A nanobody against a Lebetimonas Crp/Fnr family regulator

A phenylalanine in a loop near the target's N terminus marked the binding site, which extended across helices and largely hydrophobic strands. The target was a Crp/Fnr family transcriptional regulator from an unclassified Lebetimonas, possibly just one domain of it. All structures and binding effects here came from a prediction model, and none from an experiment.

Target sequence: MNFKEIFLFKNLDDKDINEIKNFIIVKNLKKEDIVFYEKEEPHYLHLLIEGIARVYKVDNKGNELIIHKFFAPSLIAELANFEKMPYPANCAMESDGIILKIEFEKFKKFLKKGDVLVKKGLL

Starting nanobody: QVQLQESGGGLVQPGGSLRLSCAASGSISRINFMGWYRQAPGKQREPVAISFFEDLIYYAEPVKGRFTISRDNAQNKVYLQMNSLKPEDTAVYYCWLFDVGRFSKSWGQGTQVTVSS

Modelled complex:
């Protein structure tokens, strides 16, 4: 199975879509805007539509250690949501961009029984 | 593959209006986002307006209140009504589609919009 065929909204009908859009916030972000902080509880899935985001930790001198960059289109750090873990690092915008913030607990009811790959965030 | 065909560009006086249209064809997942980007000479391509679920819409700040995006989901068409046009709106306007099922982006060929006295 191709990973590109496994995605967040695969099995939704029009009724589901009309409900789900009420759980989505469109965020217009500027370079350096914070997407989430380390140790924050993962209440939202973050779908990067436009731009670049960086994931980083801050050392004891205040310097950023970049761990990873996400380039649109991407799900950002979705493993935290599915594993119910606090974010392990900070995330900030490397460029201006657009992120969809999807309320995760409300969205979960639309995941069908067989959508294990979406849960693992293999996108 | 997805193919996007824009139409409706042209030359218009400041304060005028244009309506852009885009039709998507080919193999497209039922859930997709459509919108418009633009590229002015010497500048990077930038998002203008995006329809994520018909009623969930992004507008770039310079166009808010002047441009209106709308969508015909049944026909995979997207429209951009551009009112109160300014010289700074001059650009090539590109139709954009994000296929959520394929997790991929597609671009149209672009249509020139020129706003000049």
């Amino acid at each position: 199975m191709n990973f590109k065929e496994i995605f967040l909204f695969k099995n939704l009908d029009d009724k589901d879509i009309n409900e789900i859009k009420n759980f989505i916030i469109v965020k217009n972000l500027k370079k350096e805007d914070i997407v989430f902080y380390e140790k924050e509880e993962p209440h939202y899935l973050h779908l990067l539509i436009e731009g670049i985001a960086r994931v980083y930790k801050v050392d004891n001198k205040g310097n950023e250690l970049i761990i990873h960059k996400f380039f649109a289109p991407s799900l950002i750090a979705e493993l935290a949501n599915f594993e119910k873990m606090p974010y392990p690092a900070n995330c900030a915008m490397e460029s201006d961009g657009i992120i969809l913030k999807i309320e995760f607990e409300k969205f979960k009811k639309f995941l069908k029984k067989g959508d294990v790959l979406v849960k693992k965030g293999l996108l | 593959q997805v193919q996007l065909q824009e139409s409706g560009g042209g030359l218009v006086q400041p304060g005028g209006s244009l309506r852009l249209s885009c039709a998507a064809s080919g193999s497209i997942s039922r859930i997709n986002f459509m919108g418009w980007y633009r590229q002015a000479p010497g500048k990077q391509r930038e998002p203008v307006a995006i329809s994520f679920f018909e009623d969930l819409i992004y507008y770039a700040e310079p166009v808010k209140g002047r441009f209106t995006i709308s969508r015909d989901n049944a026909q995979n068409k997207v429209y951009l009504q551009m009112n109160s046009l300014k010289p700074e709106d001059t650009a090539v306007y590109y139709c954009w589609l994000f296929d959520v099922g394929r997790f991929s982006k597609s671009w149209g060929q672009g249509t020139q919009v020129t706003v000049s006295s």

Numbering ran sequentially along each chain, without an antibody scheme. A script made each candidate by editing the working design, the best nanobody so far, against which it was then compared.

1. Leu56Asp ranked far worse. In CDR2, the leucine had rested on the target's Ile24 and Val26, and with aspartate the model found no reliable binding arrangement. A short, charged side chain was probably a poor partner for these nonpolar strand residues.

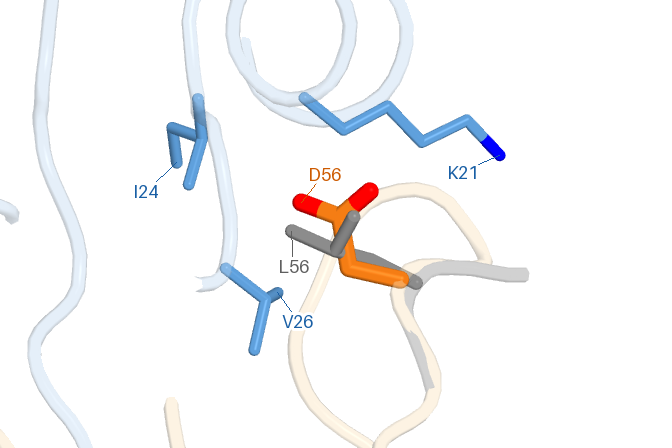
Leu56Asp overlaid on the earlier pose near target Lys21, Ile24 and Val26, with the old side chain gray, the new one orange and the target's residues blue. Only one of the repeated predictions is pictured each time, with dashes for its possible hydrogen bonds; the text follows the consensus of the predictions, so the two can differ.

2. Phe52Asn + Phe98Tyr was far inferior by the score. Phe52 in CDR2 had covered target Val26, Ile49 and Leu100, while Phe98 in CDR3 had met target Ile49 and Pro73. No convincing complex emerged. Both edits put polar groups on a greasy surface, so either could have been responsible.

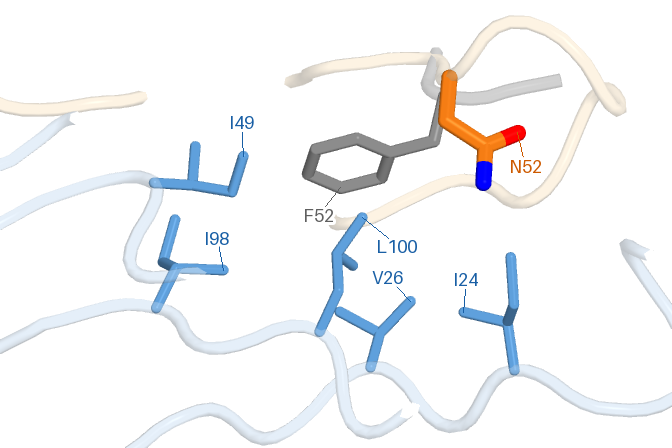
Phe52Asn overlaid on the earlier pose, with target Ile24, Val26, Ile49, Ile98 and Leu100.

3. Arg30Met + Phe52Ile was predicted to be very harmful. Arg30 in CDR1 had formed a salt bridge with target Asp14 and a hydrogen bond to the target's Leu12 backbone, which methionine could not reproduce. Isoleucine kept position 52 hydrophobic but lacked the broad ring. The nanobody's placement became uncertain, and the two effects could not be separated.

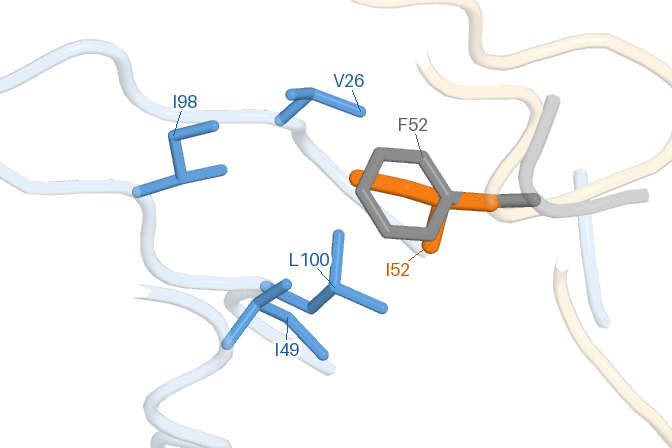
Phe52Ile overlaid on the earlier pose, with target Val26, Ile49, Ile98 and Leu100.

4. Ile31Phe ranked better and became the working design. The CDR1 isoleucine had touched target Phe9 and Ile17; phenylalanine kept both and reached Leu12. The binder's Phe103 also gained target Glu5 and Phe9, although Arg30 lost its backbone hydrogen bond. The larger ring probably filled the hydrophobic space between loop and helix more fully.

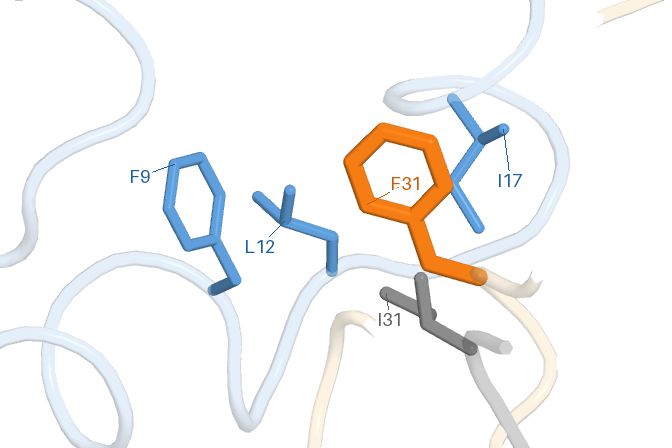
Ile31Phe with target Phe9, Leu12 and Ile17.

5. Arg30Gly + Gly101Glu was expected to reduce affinity sharply, and gave no dependable pose. Glycine removed the side chain that had paired with target Asp14. Glutamate added bulk and charge in CDR3, where Gly101 had only grazed target Ile6, Phe9 and Lys10. This candidate alone could not apportion the loss.

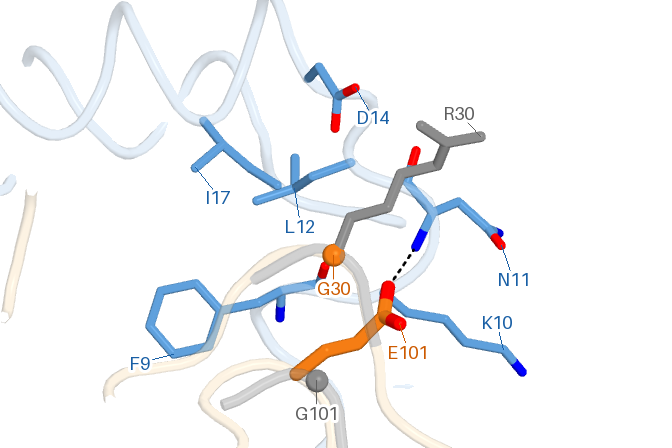
Arg30Gly + Gly101Glu with target Phe9, Lys10, Asn11, Leu12, Asp14 and Ile17.

6. Gly101Glu on its own ranked worse. Where glycine had made little contact, glutamate lay against target Lys10 but formed no salt bridge, so the contacts did not explain the decline. The milder loss suggested that removing Arg30 had contributed to the previous result.

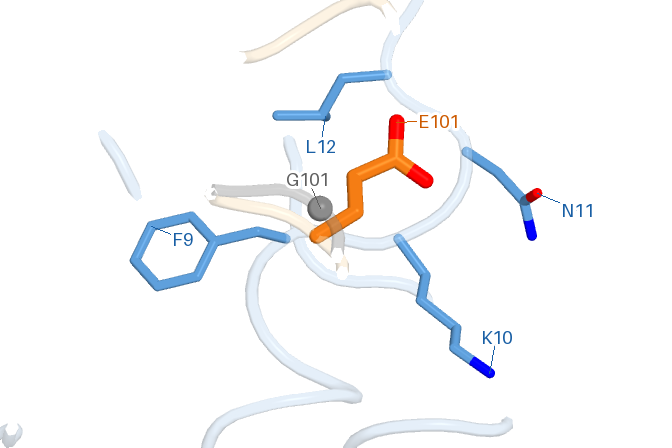
Gly101Glu with target Phe9, Lys10, Asn11 and Leu12.

7. Lys105Gln was predicted to be harmless, ranking about level, and was not kept. The CDR3 lysine had brushed target Ala72 and Pro73. Neutral glutamine settled against Pro73, while the binder's Phe103 lost target Glu5 and Phe9. The gain and losses may have cancelled.

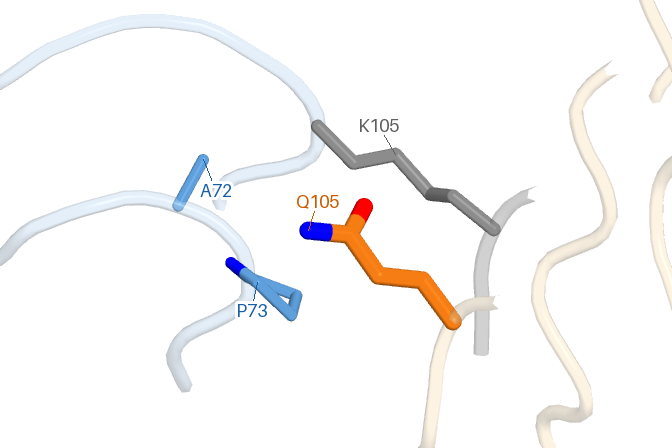
Lys105Gln with target Ala72 and Pro73.

8. Val100Asp ranked far worse. This CDR3 valine had leaned on target Phe9, and the aspartate version could not be placed with confidence. A carboxylate beside that ring would probably have lost contact with water without gaining a polar partner.

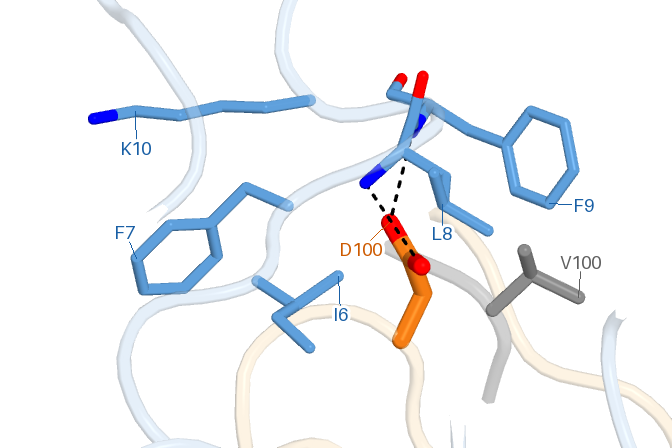
Val100Asp with target Ile6, Phe7, Leu8, Phe9 and Lys10.

9. Asp55Asn + Phe103Leu was predicted to be strongly harmful, leaving the complex poorly defined. Asp55 in CDR2, initially salt-bridged to target Lys21, was by then only just touching it. Phe103 in CDR3 had spanned target Glu5, Phe9, Leu47, Pro73 and Ser74. Shrinking that ring seemed the likelier cause, but the lost charge could also have mattered.

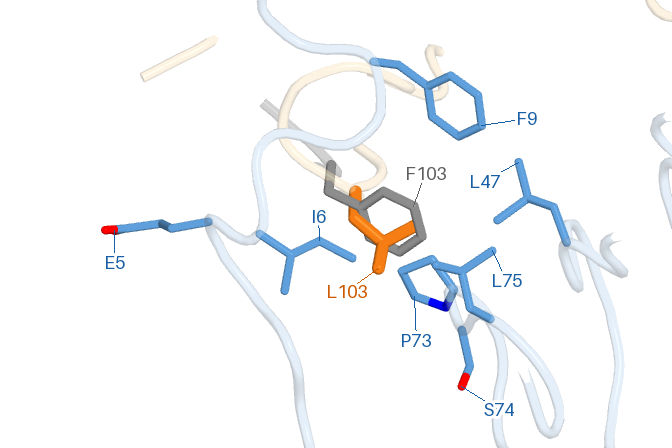
Phe103Leu with target Glu5, Ile6, Phe9, Leu47, Pro73, Ser74 and Leu75.

10. Phe33Ile was far inferior by the score. The CDR1 ring had sat on target Ile49 and Leu100, and isoleucine yielded no trustworthy arrangement. Hydrophobicity alone was evidently insufficient, perhaps because the branched side chain lacked the ring's reach and flat face.

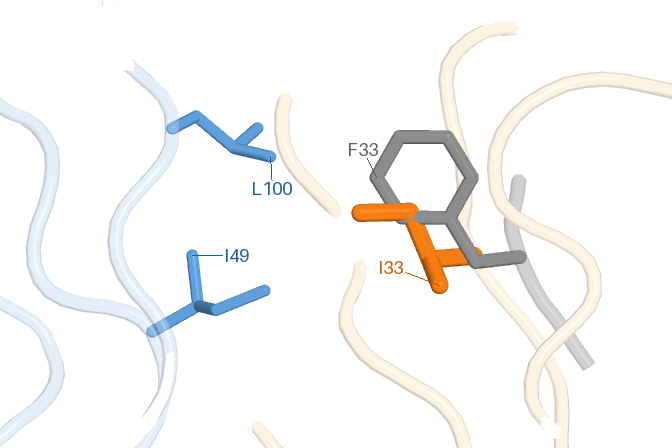
Phe33Ile with target Ile49 and Leu100.

11. Gly101Glu + Lys105Gln was expected to enhance affinity, and both edits joined Phe31 in the working design. Replacing marginal contacts, Glu101 now lay against target Phe9 and Gln105 against Pro73. The binder's Phe31 gained target Ile20; its Phe103 exchanged Glu5 and Phe9 for Phe3; and its Val100 eased away from Phe9. Neither edit had helped alone, so the benefit belonged to the pair, possibly through a resettling of CDR3.

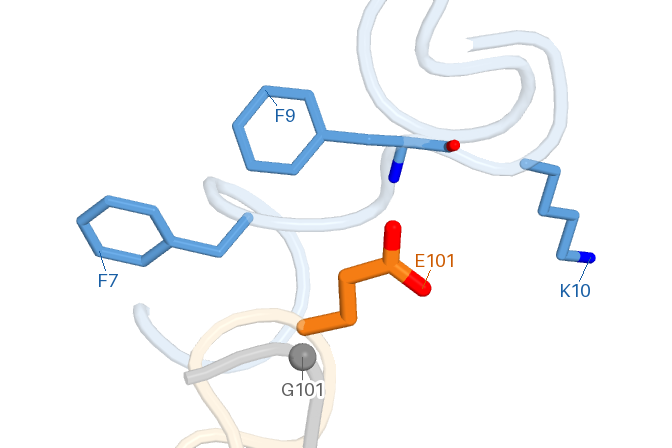
Gly101Glu with target Phe7, Phe9 and Lys10.

12. Tyr58Lys ranked far worse. The CDR2 tyrosine had lain across target Asn28 and Ile98, and with lysine no clear binding mode remained. A flexible, charged chain probably could not replace a ring suited to this partly polar, partly greasy surface.

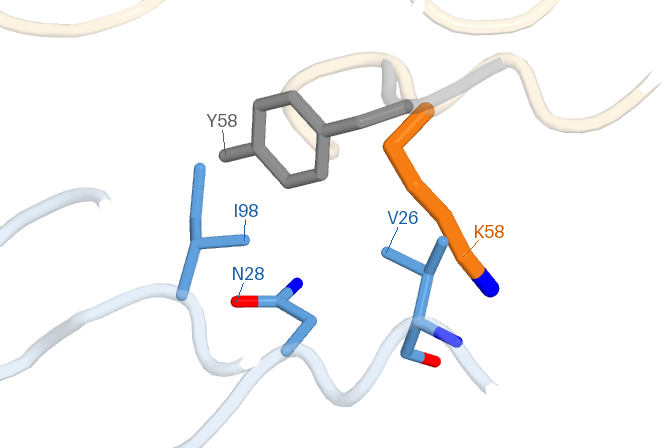
Tyr58Lys overlaid on the earlier pose, with target Val26, Asn28 and Ile98.

13. Phe98Trp was predicted to reduce affinity greatly. Phenylalanine had been resting on target Pro73; tryptophan also reached Leu47 and Ile49, while the binder's Asp55 lost its packing against target Lys21. Broader local contact did not make a better design, perhaps because the bulkier ring shifted the rest of the interface.

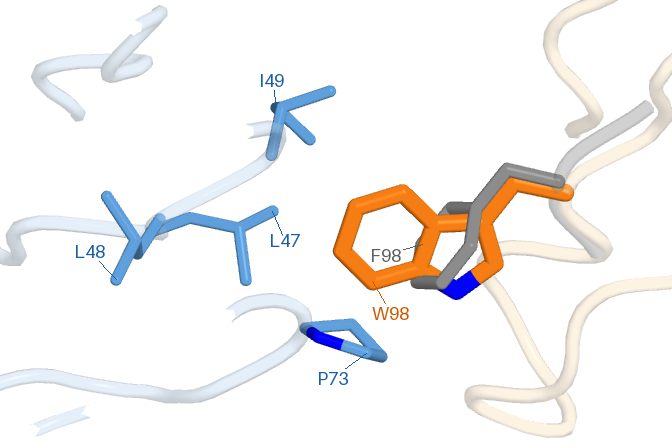
Phe98Trp with target Leu47, Leu48, Ile49 and Pro73.

14. Arg30Lys + Ile50Phe was far inferior by the score and produced no credible pose. Arg30 had regained its hydrogen bond to the target's Leu12 backbone, alongside contacts with Asp14 and Ile17. Lysine kept the charge but not arginine's forked hydrogen-bonding group. In CDR2, Ile50 had skimmed target Ile49 and Ile98, where a ring might have caused crowding. Neither explanation was tested separately.

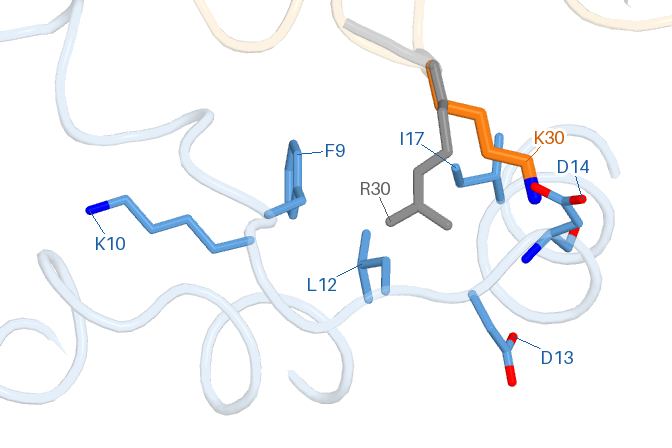
Arg30Lys overlaid on the earlier pose, with target Phe9, Lys10, Leu12, Asp13, Asp14 and Ile17.

15. Phe98Trp + Arg102Gln ranked worse. Tryptophan again extended from target Pro73 to Leu47 and Ile49, and CDR3 position 102 scarcely met target Lys4 before or after. The loss was smaller than with tryptophan alone, possibly because a positive charge near that lysine was removed, though the contacts did not show why.

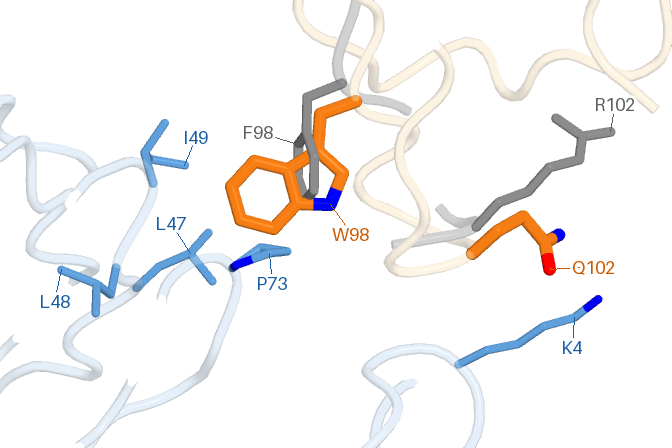
Phe98Trp + Arg102Gln with target Lys4, Leu47, Leu48, Ile49 and Pro73.

16. Tyr58Ile + Val100Ile was predicted to be very harmful, with no well-defined complex. The tyrosine ring on target Asn28 and Ile98 was gone, and position 100, only lightly touching target Phe9, had grown. Losing the ring fitted the Tyr58Lys result, but a contribution from Val100Ile could not be excluded.

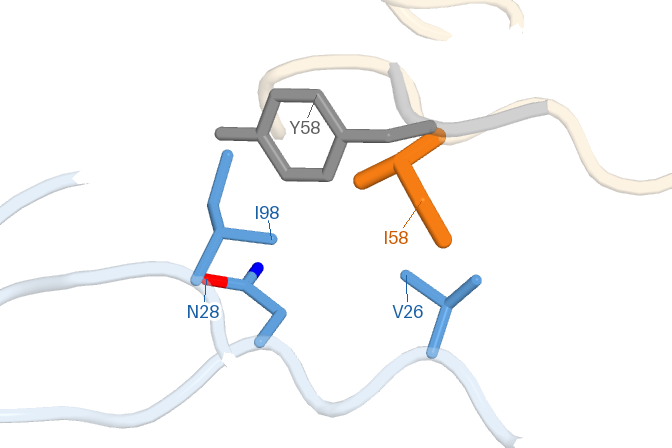
Tyr58Ile overlaid on the earlier pose, with target Val26, Asn28 and Ile98.

The best design overall was candidate 11, carrying Ile31Phe + Gly101Glu + Lys105Gln. It ranked far better than the start, and its predicted interface was moderately confident.

Final nanobody: QVQLQESGGGLVQPGGSLRLSCAASGSISRFNFMGWYRQAPGKQREPVAISFFEDLIYYAEPVKGRFTISRDNAQNKVYLQMNSLKPEDTAVYYCWLFDVERFSQSWGQGTQVTVSS

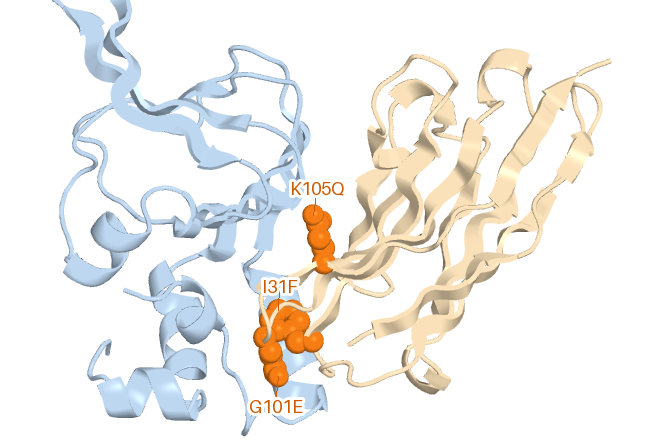
The final complex, with the target pale blue, the binder pale orange and side chains that differ from the start as orange spheres.

The predictions favored broad aromatic coverage of this target. Single edits supported the binder's Phe31 against target Phe9, Ile17 and Ile20, Phe33 on Ile49 and Leu100, Tyr58 on Asn28 and Ile98, and nonpolar Leu56 on Ile24 and Val26. At binder position 98, beside target Pro73, phenylalanine was preferred to tryptophan.

Evidence for keeping the binder's Phe52 on the strands, Phe103 near target Leu47 and Pro73, Arg30 at target Asp14 and Asp55 at target Lys21 came only from combined edits. The binder's Tyr37, Pro47, Phe53 and Trp96 also contributed contacts but were never varied. Glu101 and Gln105 were favored only together.

The changes to avoid, by these predictions, were aspartate at binder positions 56 and 100, replacing the interface rings with smaller or charged side chains, and extra bulk at position 98.